Q: What is the target, and where does the antibody sit on it?

A: It is a head-to-tail stopper protein, or possibly one domain of it. The site combines a helical patch with neighbouring strands and loops, mixing hydrophobic and acidic side chains.

Q: Here is the target: MERIDEDTVTFVKIGKGGRSDRGIPQAVEESSEDVEWCSFQPLGVHYHVTDVSLPDATDRCLAPPVPAAIECKAGDKLTFHGVSHLVLGVRDHWDKGKLQHLTVITKRWEQ

And here is the starting antibody Fv: VH: DVQLQESGPSLVKPSQTLSLTCSVTGDSISNKWWSWIRKFPGNRLEYMGFVSDQGDADYNPSLKSRISITRDTSKNQYYLDLNSVTTEDTATYYCANVSNEYWGQGTLVTVSA VL: DIVLTQSPATLSVTPGNSVSLSCRASQSVGKQFHWYQQKSHESPRLLIKYASTLMSGIPSRFSGSGSGTDFTLSINSVETEDFGMYFCQQRGSLPWTFGGGTKLEIK

The predicted pose of the binder on its target:
């Protein structure tokens, strides 16, 4: 069992196919999966954000290389301790031709 | 609406390279991670490896020296190359996305002199 | 590599009865564990992901349980369309591995 830390984070795929009663496009939850052994970490003032295209980032989730994390993309949602987080981007980490983990960059989901 | 279809030879001679193509429709291959799985006679399944949405690949260590998974985004296809095959590589080969939610039909490849 | 042992190898059942299929992992995989069905002349079909989450379109008579090393697929009131092969898979540690399968057949 590959293990980064002890956090369980819910990965939620968000689709584009929903419409409101007025025909306005809206996001819909397509599926969700719990991913164990993650590390969910706040990005504080002492953390360096290495990608300036993600200036709104507030948190990151390091996830083991399972399909839910591998297929996670910007616009999806993570849920951790009852709080929703918008996925801003995902980075895959490789060591000598082997996938080691995924880092999911997030911000608080505002509704 | 994602559909996958395997293609390639059904018969390969020992010591040669087995080469298969997976054609993907209904999505760009750059939007997902893609895998190859094979099923041997006797119903044993083996996860062979996968290729990322950026072209990086992870291979089952049992195949590492013989396997290559690559892609061509302009054709929306990804490929399996398995070198130095033996009769023990006779199997039905499947392409699938990495979560194994979408599968091709499978193609039987027989390795025989 | 994590070895998955499925039992029994063959399970004979009369339609309408309920069955349970077992899969045991050589090391803990948490809930990183899937179940697949494969009928004759078809590709494998993902039934249950993460030990217990039923895929969209799969009948509610299927359910999964377990965590760690011991996992169970249950089929309540088996129907004739359910006969075929069932495979477990762990996705907790690379390389991902499958069990040897259980054949569900008519009694």
């Amino acid at each position: 069992m590959e293990r980064i830390d002890e956090d369980t984070v819910t990965f939620v795929k968000i689709g584009k196919g929903g419409r409101s009663d007025r025909g306005i496009p809206q996001a819909v939850e397509e599926s969700s999966e719990d991913v164990e052994w993650c590390s969910f970490q706040p990005l504080g003032v002492h953390y360096h954000v290495t990608d300036v295209s993600l200036p709104d980032a507030t948190d990151r989730c390091l996830a083991p290389p399972v399909p839910a994390a591998i297929e996670c993309k910007a616009g999806d949602k993570l849920t951790f301790h009852g709080v929703s987080h918008l996925v801003l981007g995902v980075r895959d980490h490789w060591d000598k031709g082997k996938l080691q983990h995924l880092t999911v960059i997030t911000k608080r989901w505002e509704q | 609406d994602v559909q996958l279809q395997e293609s390639g030879p059904s018969l390969v001679k020992p010591s040669q390279t087995l080469s298969l193509t997976c054609s993907v429709t209904g999505d760009s291959i750059s939007n997902k991670w893609w895998s190859w799985i094979r099923k041997f006679p006797g119903n044993r399944l083996e996860y062979m490896g996968f290729v990322s949405d950026q072209g990086d690949a992870d291979y089952n260590p049992s195949l590492k020296s013989r396997i290559s998974i690559t892609r061509d985004t302009s054709k929306n296809q990804y490929y399996l190359d398995l070198n130095s095959v033996t009769t023990e590589d006779t199997a039905t080969y499947y392409c699938a996305n990495v979560s194994n939610e979408y599968w091709g039909q499978g193609t039987l490849v027989t390795v025989s002199a | 590599d994590i070895v998955l042992t499925q039992s029994p190898a063959t399970l004979s059942v009369t339609p309408g009865n309920s069955v349970s299929l077992s899969c045991r992992a050589s090391q803990s995989v948490g809930k990183q564990f899937h179940w697949y069905q494969q009928k004759s002349h078809e590709s494998p079909r993902l039934l249950i992901k993460y030990a217990s989450t039923l895929m969209s379109g799969i009948p509610s008579r299927f359910s999964g349980s377990g965590s760690g090393t011991d996992f169970t697929l249950s089929i309540n009131s088996v129907e004739t369309e359910d006969f075929g092969m069932y495979f477990c898979q762990q996705r907790g540690s690379l390389p991902w591995t499958f069990g040897g399968g259980t054949k569900l057949e008519i009694k």

How do they meet?

A: Numbering runs sequentially along each chain, with HC for heavy and LC for light. The HC lies against target I70, E71, W94 and L99, and the LC against target E33 and P65 through A68. However plausible they look, all structures and binding effects here are predictions, not measurements.

Q: I'm worried that D to Q at HC position 56, with G to S at LC position 30, might wreck binding. Should I be?

A: No, the pair is predicted to enhance it. HC D56, in CDR-H2, sits near the like charge of target D92. Glutamine removes that charge and still rests on target W94. LC G30, in CDR-L1, only grazes the target, whereas serine hydrogen-bonds to target E36. Either substitution could be responsible. This mutant becomes the incumbent, the design to beat.

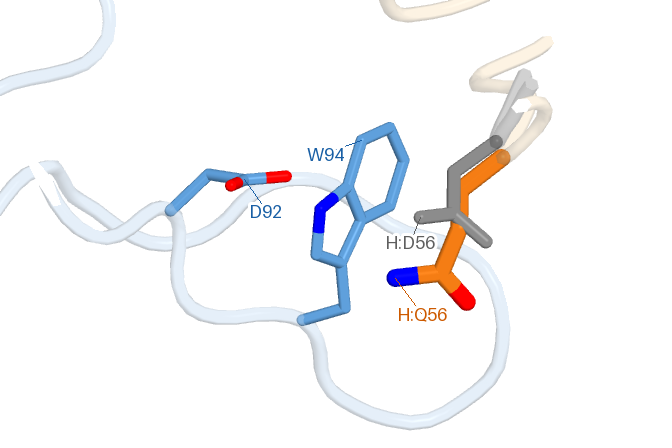
D to Q at HC position 56, with the old side chain gray, the new one orange, and target D92 and W94 blue. Each close-up shows one of several predicted models, with close polar atoms joined by dashes; only those that persist from model to model count as bonds in the text.

Q: What verdict would you give Y to M at LC position 50?

A: Very favourable; predicted binding rises sharply. This CDR-L2 tyrosine contacts target E33 and A68, hydrogen-bonding to the A68 backbone. Methionine keeps only E33, and LC S93 loses its bond to the target M1 backbone. Those losses don't explain the gain, though a flexible side chain may fit more easily. This is the new incumbent.

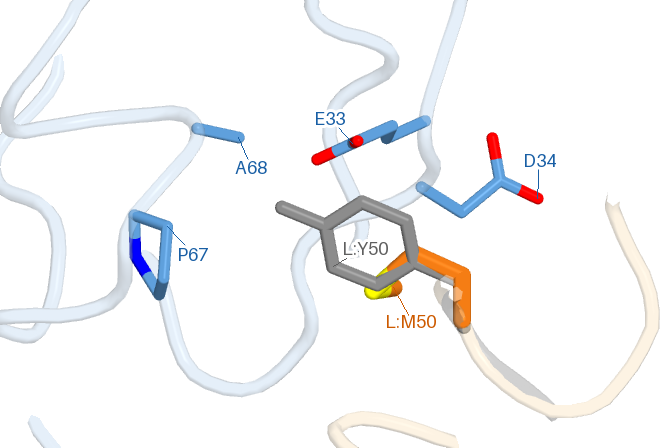
Y to M at LC position 50, beside target E33, D34, P67 and A68.

Q: Is a mutant with W to Y at HC position 33 and Q to P at HC position 56 worth synthesizing for tighter binding?

A: No, it is expected to bind far worse, and no reliable complex emerges. HC W33, in CDR-H1, spans target I70, D92, W94 and L99, which a smaller ring may struggle to cover. Proline could also distort CDR-H2, so the blame can't be assigned. The incumbent stays.

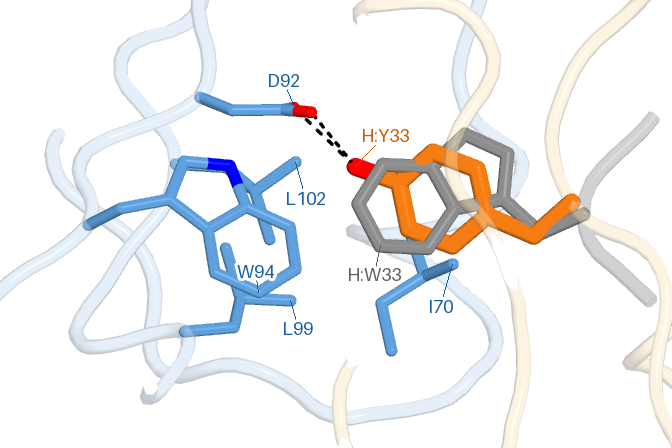
W to Y at HC position 33, among target I70, D92, W94 and L99.

Q: Is the interaction likely to be reinforced by F to T at HC position 50?

A: No, it is predicted to be undermined. This CDR-H2 phenylalanine leans on target L99, while the small, polar threonine makes no lasting contact. LC L94 picks up target L99 and HC V98 reaches target I70, but HC S99 loses its hydrogen bond to target E71, and HC D53 nears the like-charged target D92. Lost hydrophobic bulk is a plausible cause, and the substitution is dropped.

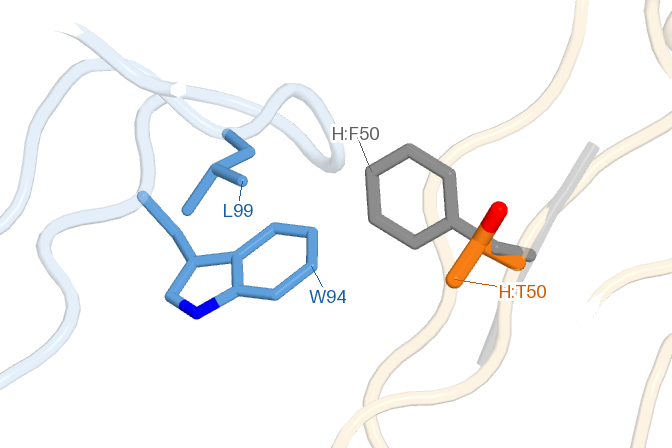
F to T at HC position 50, near target W94 and L99.

Q: Would W to I at LC position 96 give a stronger or weaker binder?

A: Weaker, by prediction. The CDR-L3 tryptophan covers target P67 and I70, whereas isoleucine only brushes P67. LC Q32 also leaves target V66. New hydrogen bonds to target S31, D34 and E71 apparently fail to compensate, so the tryptophan stays.

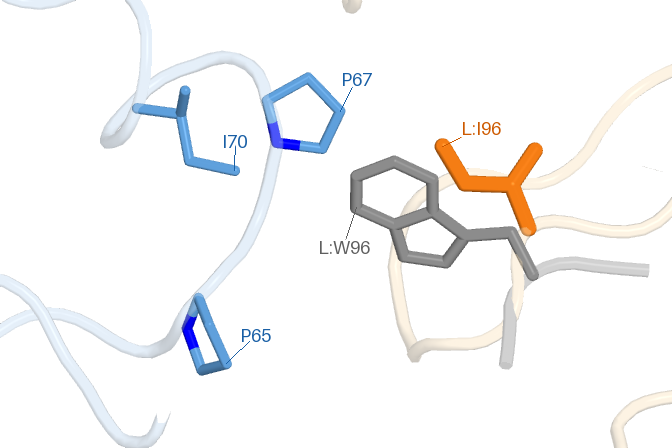
W to I at LC position 96, facing target P65, P67 and I70.

Q: Is N to K at HC position 97 worth pursuing?

A: No, modelled binding is far worse. This CDR-H3 asparagine lightly touches target E71. Lysine might seem a natural partner for glutamate, yet it finds no stable target contact. The HC S99 backbone bonds to E71, while HC D53 approaches target D92. Perhaps the long, charged side chain fits poorly at the loop's base. The incumbent holds.

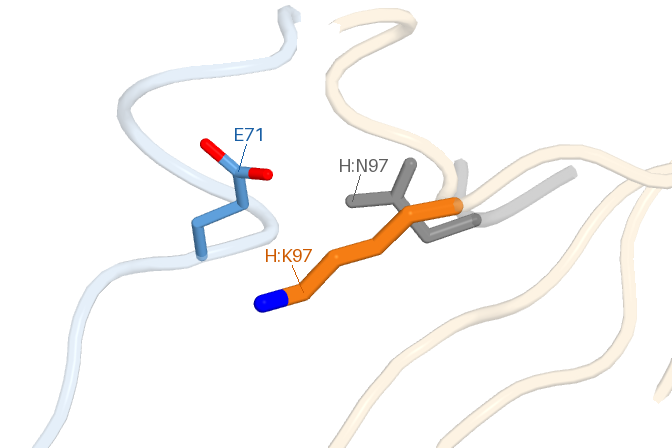
N to K at HC position 97, near target E71.

Q: Should I worry about Q to A at HC position 56 together with D to S at HC position 58?

A: Yes, binding is predicted to worsen. Both smaller CDR-H2 residues still meet target W94, but serine lacks the hydrogen bond from HC D58 to the target L99 backbone. That loss is a reasonable suspect, although the alanine may contribute. Neither is kept.

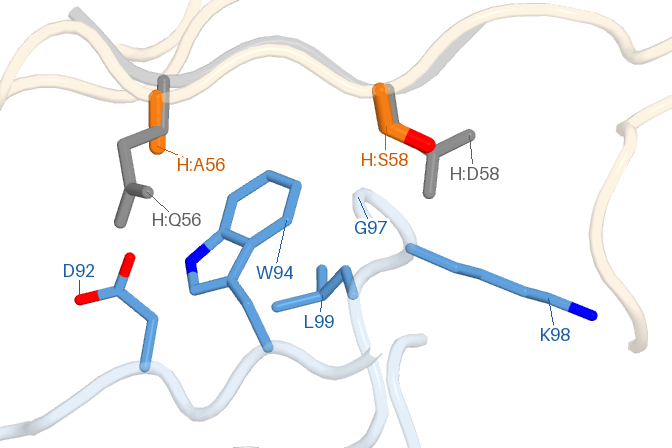
Q to A at HC position 56 and D to S at HC position 58, around target W94, K98 and L99.

Q: How would you judge F to Y at HC position 50 with M to E at LC position 50?

A: Very unfavourable; predicted binding falls steeply, with no trustworthy docking. Tyrosine adds a hydroxyl where phenylalanine meets hydrophobic target L99, and glutamate puts a negative charge where methionine meets acidic target E33. Either could be damaging, and both are discarded.

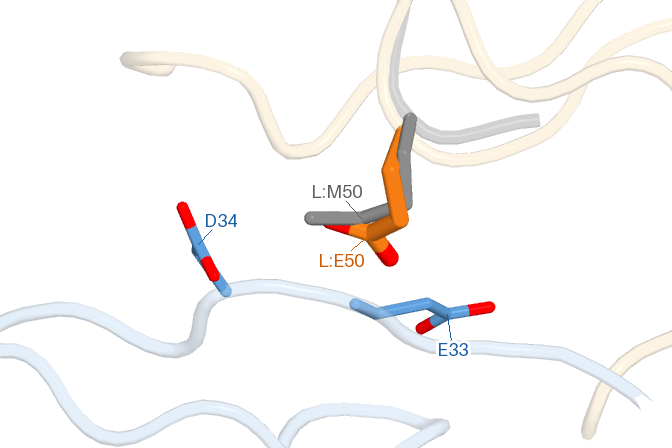
M to E at LC position 50, beside target E33 and D34.

Q: Is V to W at LC position 29 worth making for tighter binding?

A: No, it is expected to bind far worse. The CDR-L1 valine only skims target M1. Tryptophan contacts target V90 and R91, but with the antibody docked differently. Its bulk may be incompatible with the original arrangement, so valine remains.

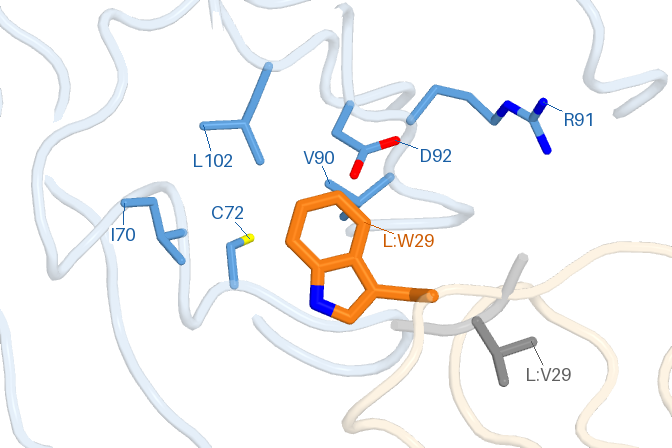
V to W at LC position 29, with the old binder laid onto the new pose near target V90 and R91.

Q: Would N to P at HC position 100, with F to L at LC position 33, reinforce the interaction?

A: Yes, the prediction is that it would. Neither position holds a steady target contact, before or after. Nearby, HC V98 settles onto target I70, and LC R91 replaces LC K49 as the salt-bridge partner of target E33, while HC S99 loses its bond to target E71. The effect seems indirect, perhaps through the shapes of CDR-H3 and CDR-L1, and can't be credited to either substitution alone. This mutant becomes the incumbent.

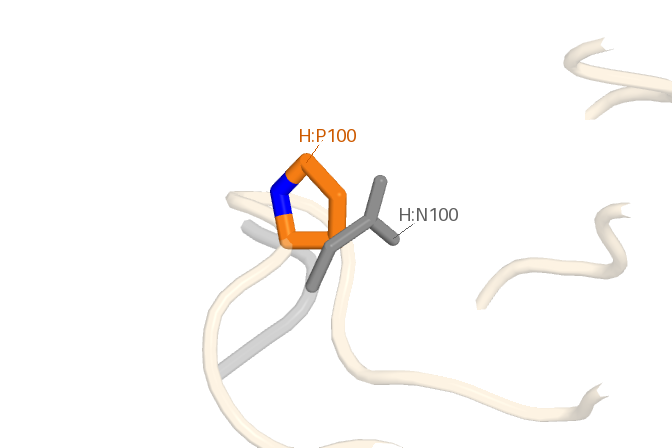
N to P at HC position 100, with no target residue close enough to draw.

Q: With T to E at LC position 53 and R to L at LC position 91, is the binder stronger or weaker?

A: Neither; computed binding is comparable. In CDR-L3, leucine keeps the arginine's contact with target P67 but loses its salt bridge to target E33. LC K49 resumes that bridge, possibly cushioning the loss. In CDR-L2, glutamate replaces a non-contacting threonine and lies near the like-charged E33, while HC V98 leaves target I70. The incumbent stands.

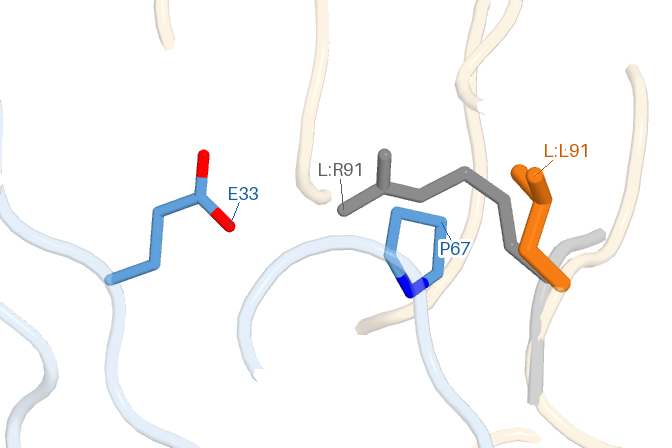
R to L at LC position 91, beside target E33 and P67.

Q: Is S to F at HC position 99, with R to E at LC position 91, worth following up?

A: No, predicted binding is much poorer, and the antibody changes pose. The CDR-H3 serine just reaches target P67 and E71, whereas phenylalanine ends up against target G15, K16 and A27. LC E91 makes a backbone hydrogen bond with target A74, away from E33 and P67. Crowding or charge reversal could each disfavour the original site. Neither substitution is retained.

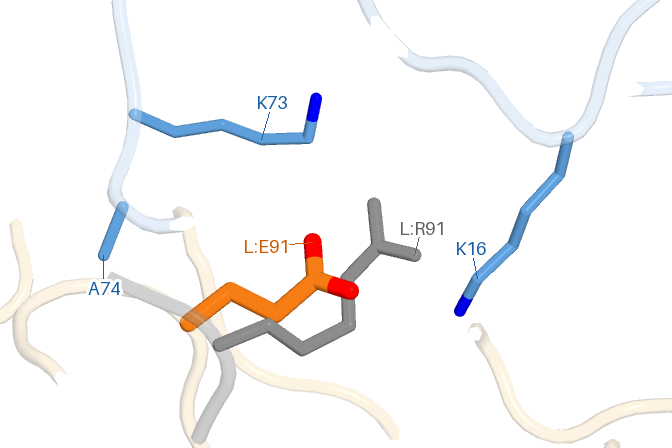
R to E at LC position 91, with the old binder laid onto the new pose near target K16, K73 and A74.

Q: Might T to E at LC position 53 wreck binding on its own?

A: No, it leaves modelled binding about the same. Threonine makes no steady contact, and glutamate merely grazes target S32, suggesting a tolerant edge position. HC S99 regains its bond to target E71 without evident benefit. The incumbent is unchanged.

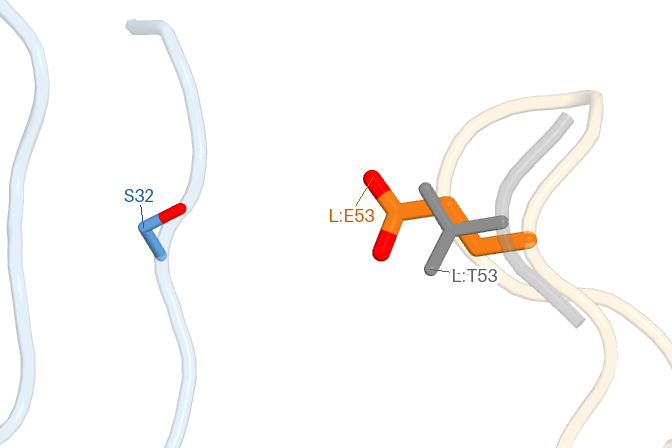
T to E at LC position 53, near target S32.

Q: What is your verdict on R to L at LC position 91 with W to F at LC position 96?

A: Neutral; predicted binding is flat. Leucine holds target P67, LC K49 again takes over target E33, and HC S99 bonds to target E71. Phenylalanine loses target I70 and only brushes P65 and P67. An aromatic ring may substitute better than isoleucine, but the other residues differ too. The mutant isn't adopted.

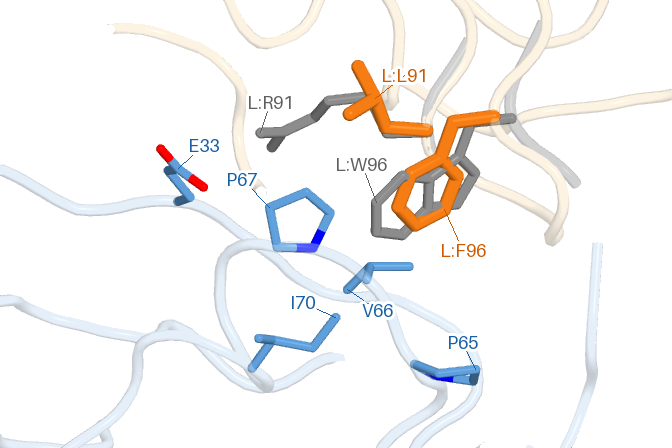
R to L at LC position 91 and W to F at LC position 96, facing target E33, P65, P67 and I70.

Q: For tighter binding, would you synthesize F to I at HC position 50 with T to E at LC position 53?

A: Probably not; computed binding looks unchanged. Isoleucine touches target I70 and L99 only lightly, but HC D58 and LC L94 close in on L99, while HC V98 leaves I70. The glutamate again skims target S32. Since it is neutral alone, isoleucine seems tolerated, perhaps because it stays hydrophobic. The incumbent remains.

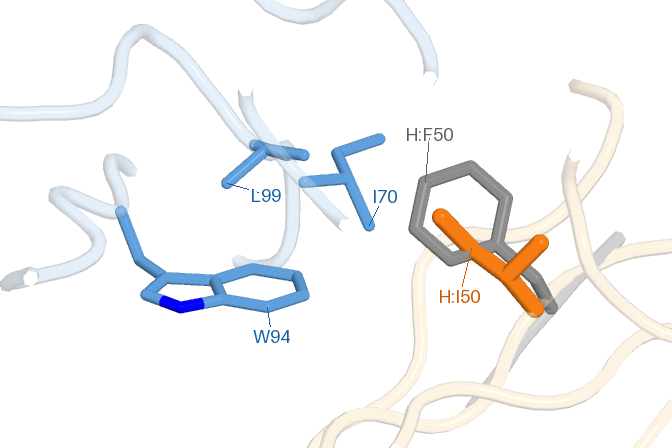
F to I at HC position 50, near target I70, W94 and L99.

Q: Is R to K at LC position 91 likely to reinforce the interaction?

A: No, it is predicted to weaken it. Lysine keeps the positive charge and the target P67 contact, yet loses the salt bridge to target E33. Unlike in the leucine mutants, LC K49 doesn't step in, which may explain the difference. A regained bond from HC S99 to target E71 doesn't rescue it, so arginine stays.

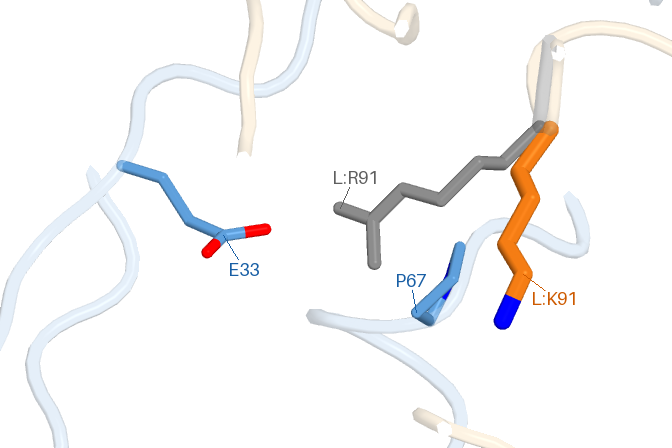
R to K at LC position 91, beside target E33 and P67.

Q: Which design comes out best overall?

A: The incumbent carrying HC Q56 and P100 with LC S30, L33 and M50. Its interface is confidently modelled, and it is predicted to bind far better than the start: VH: DVQLQESGPSLVKPSQTLSLTCSVTGDSISNKWWSWIRKFPGNRLEYMGFVSDQGQADYNPSLKSRISITRDTSKNQYYLDLNSVTTEDTATYYCANVSPEYWGQGTLVTVSA VL: DIVLTQSPATLSVTPGNSVSLSCRASQSVSKQLHWYQQKSHESPRLLIKMASTLMSGIPSRFSGSGSGTDFTLSINSVETEDFGMYFCQQRGSLPWTFGGGTKLEIK

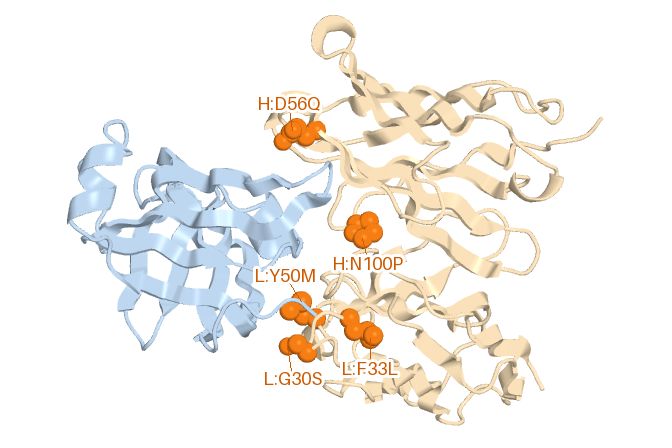
The final complex, with the target pale blue, the binder pale orange, and side chains that differ from the start as orange spheres.

Q: What does this target want from a binder?

A: The predictions favor hydrophobic cover for target P67, I70, W94 and L99. That means keeping HC W33 and V98, a sizeable nonpolar residue at HC position 50, and an aromatic at LC position 96. Around these, the best design has neutral HC Q56 near target D92, and hydrogen bonds from HC D58 to the target L99 backbone, HC N97 to target E71, and LC S30 to target E36.

At target E33, they favor methionine at LC position 50, the clearest single gain, plus a salt bridge from LC R91 or K49. HC P100 and LC L33 are supported only as a pair.

They disfavor threonine at HC position 50, isoleucine at LC position 96, tryptophan at LC position 29, and lysine at HC position 97 or LC position 91. Acids at LC positions 50 and 91 are also suspect, although both appear only alongside other substitutions.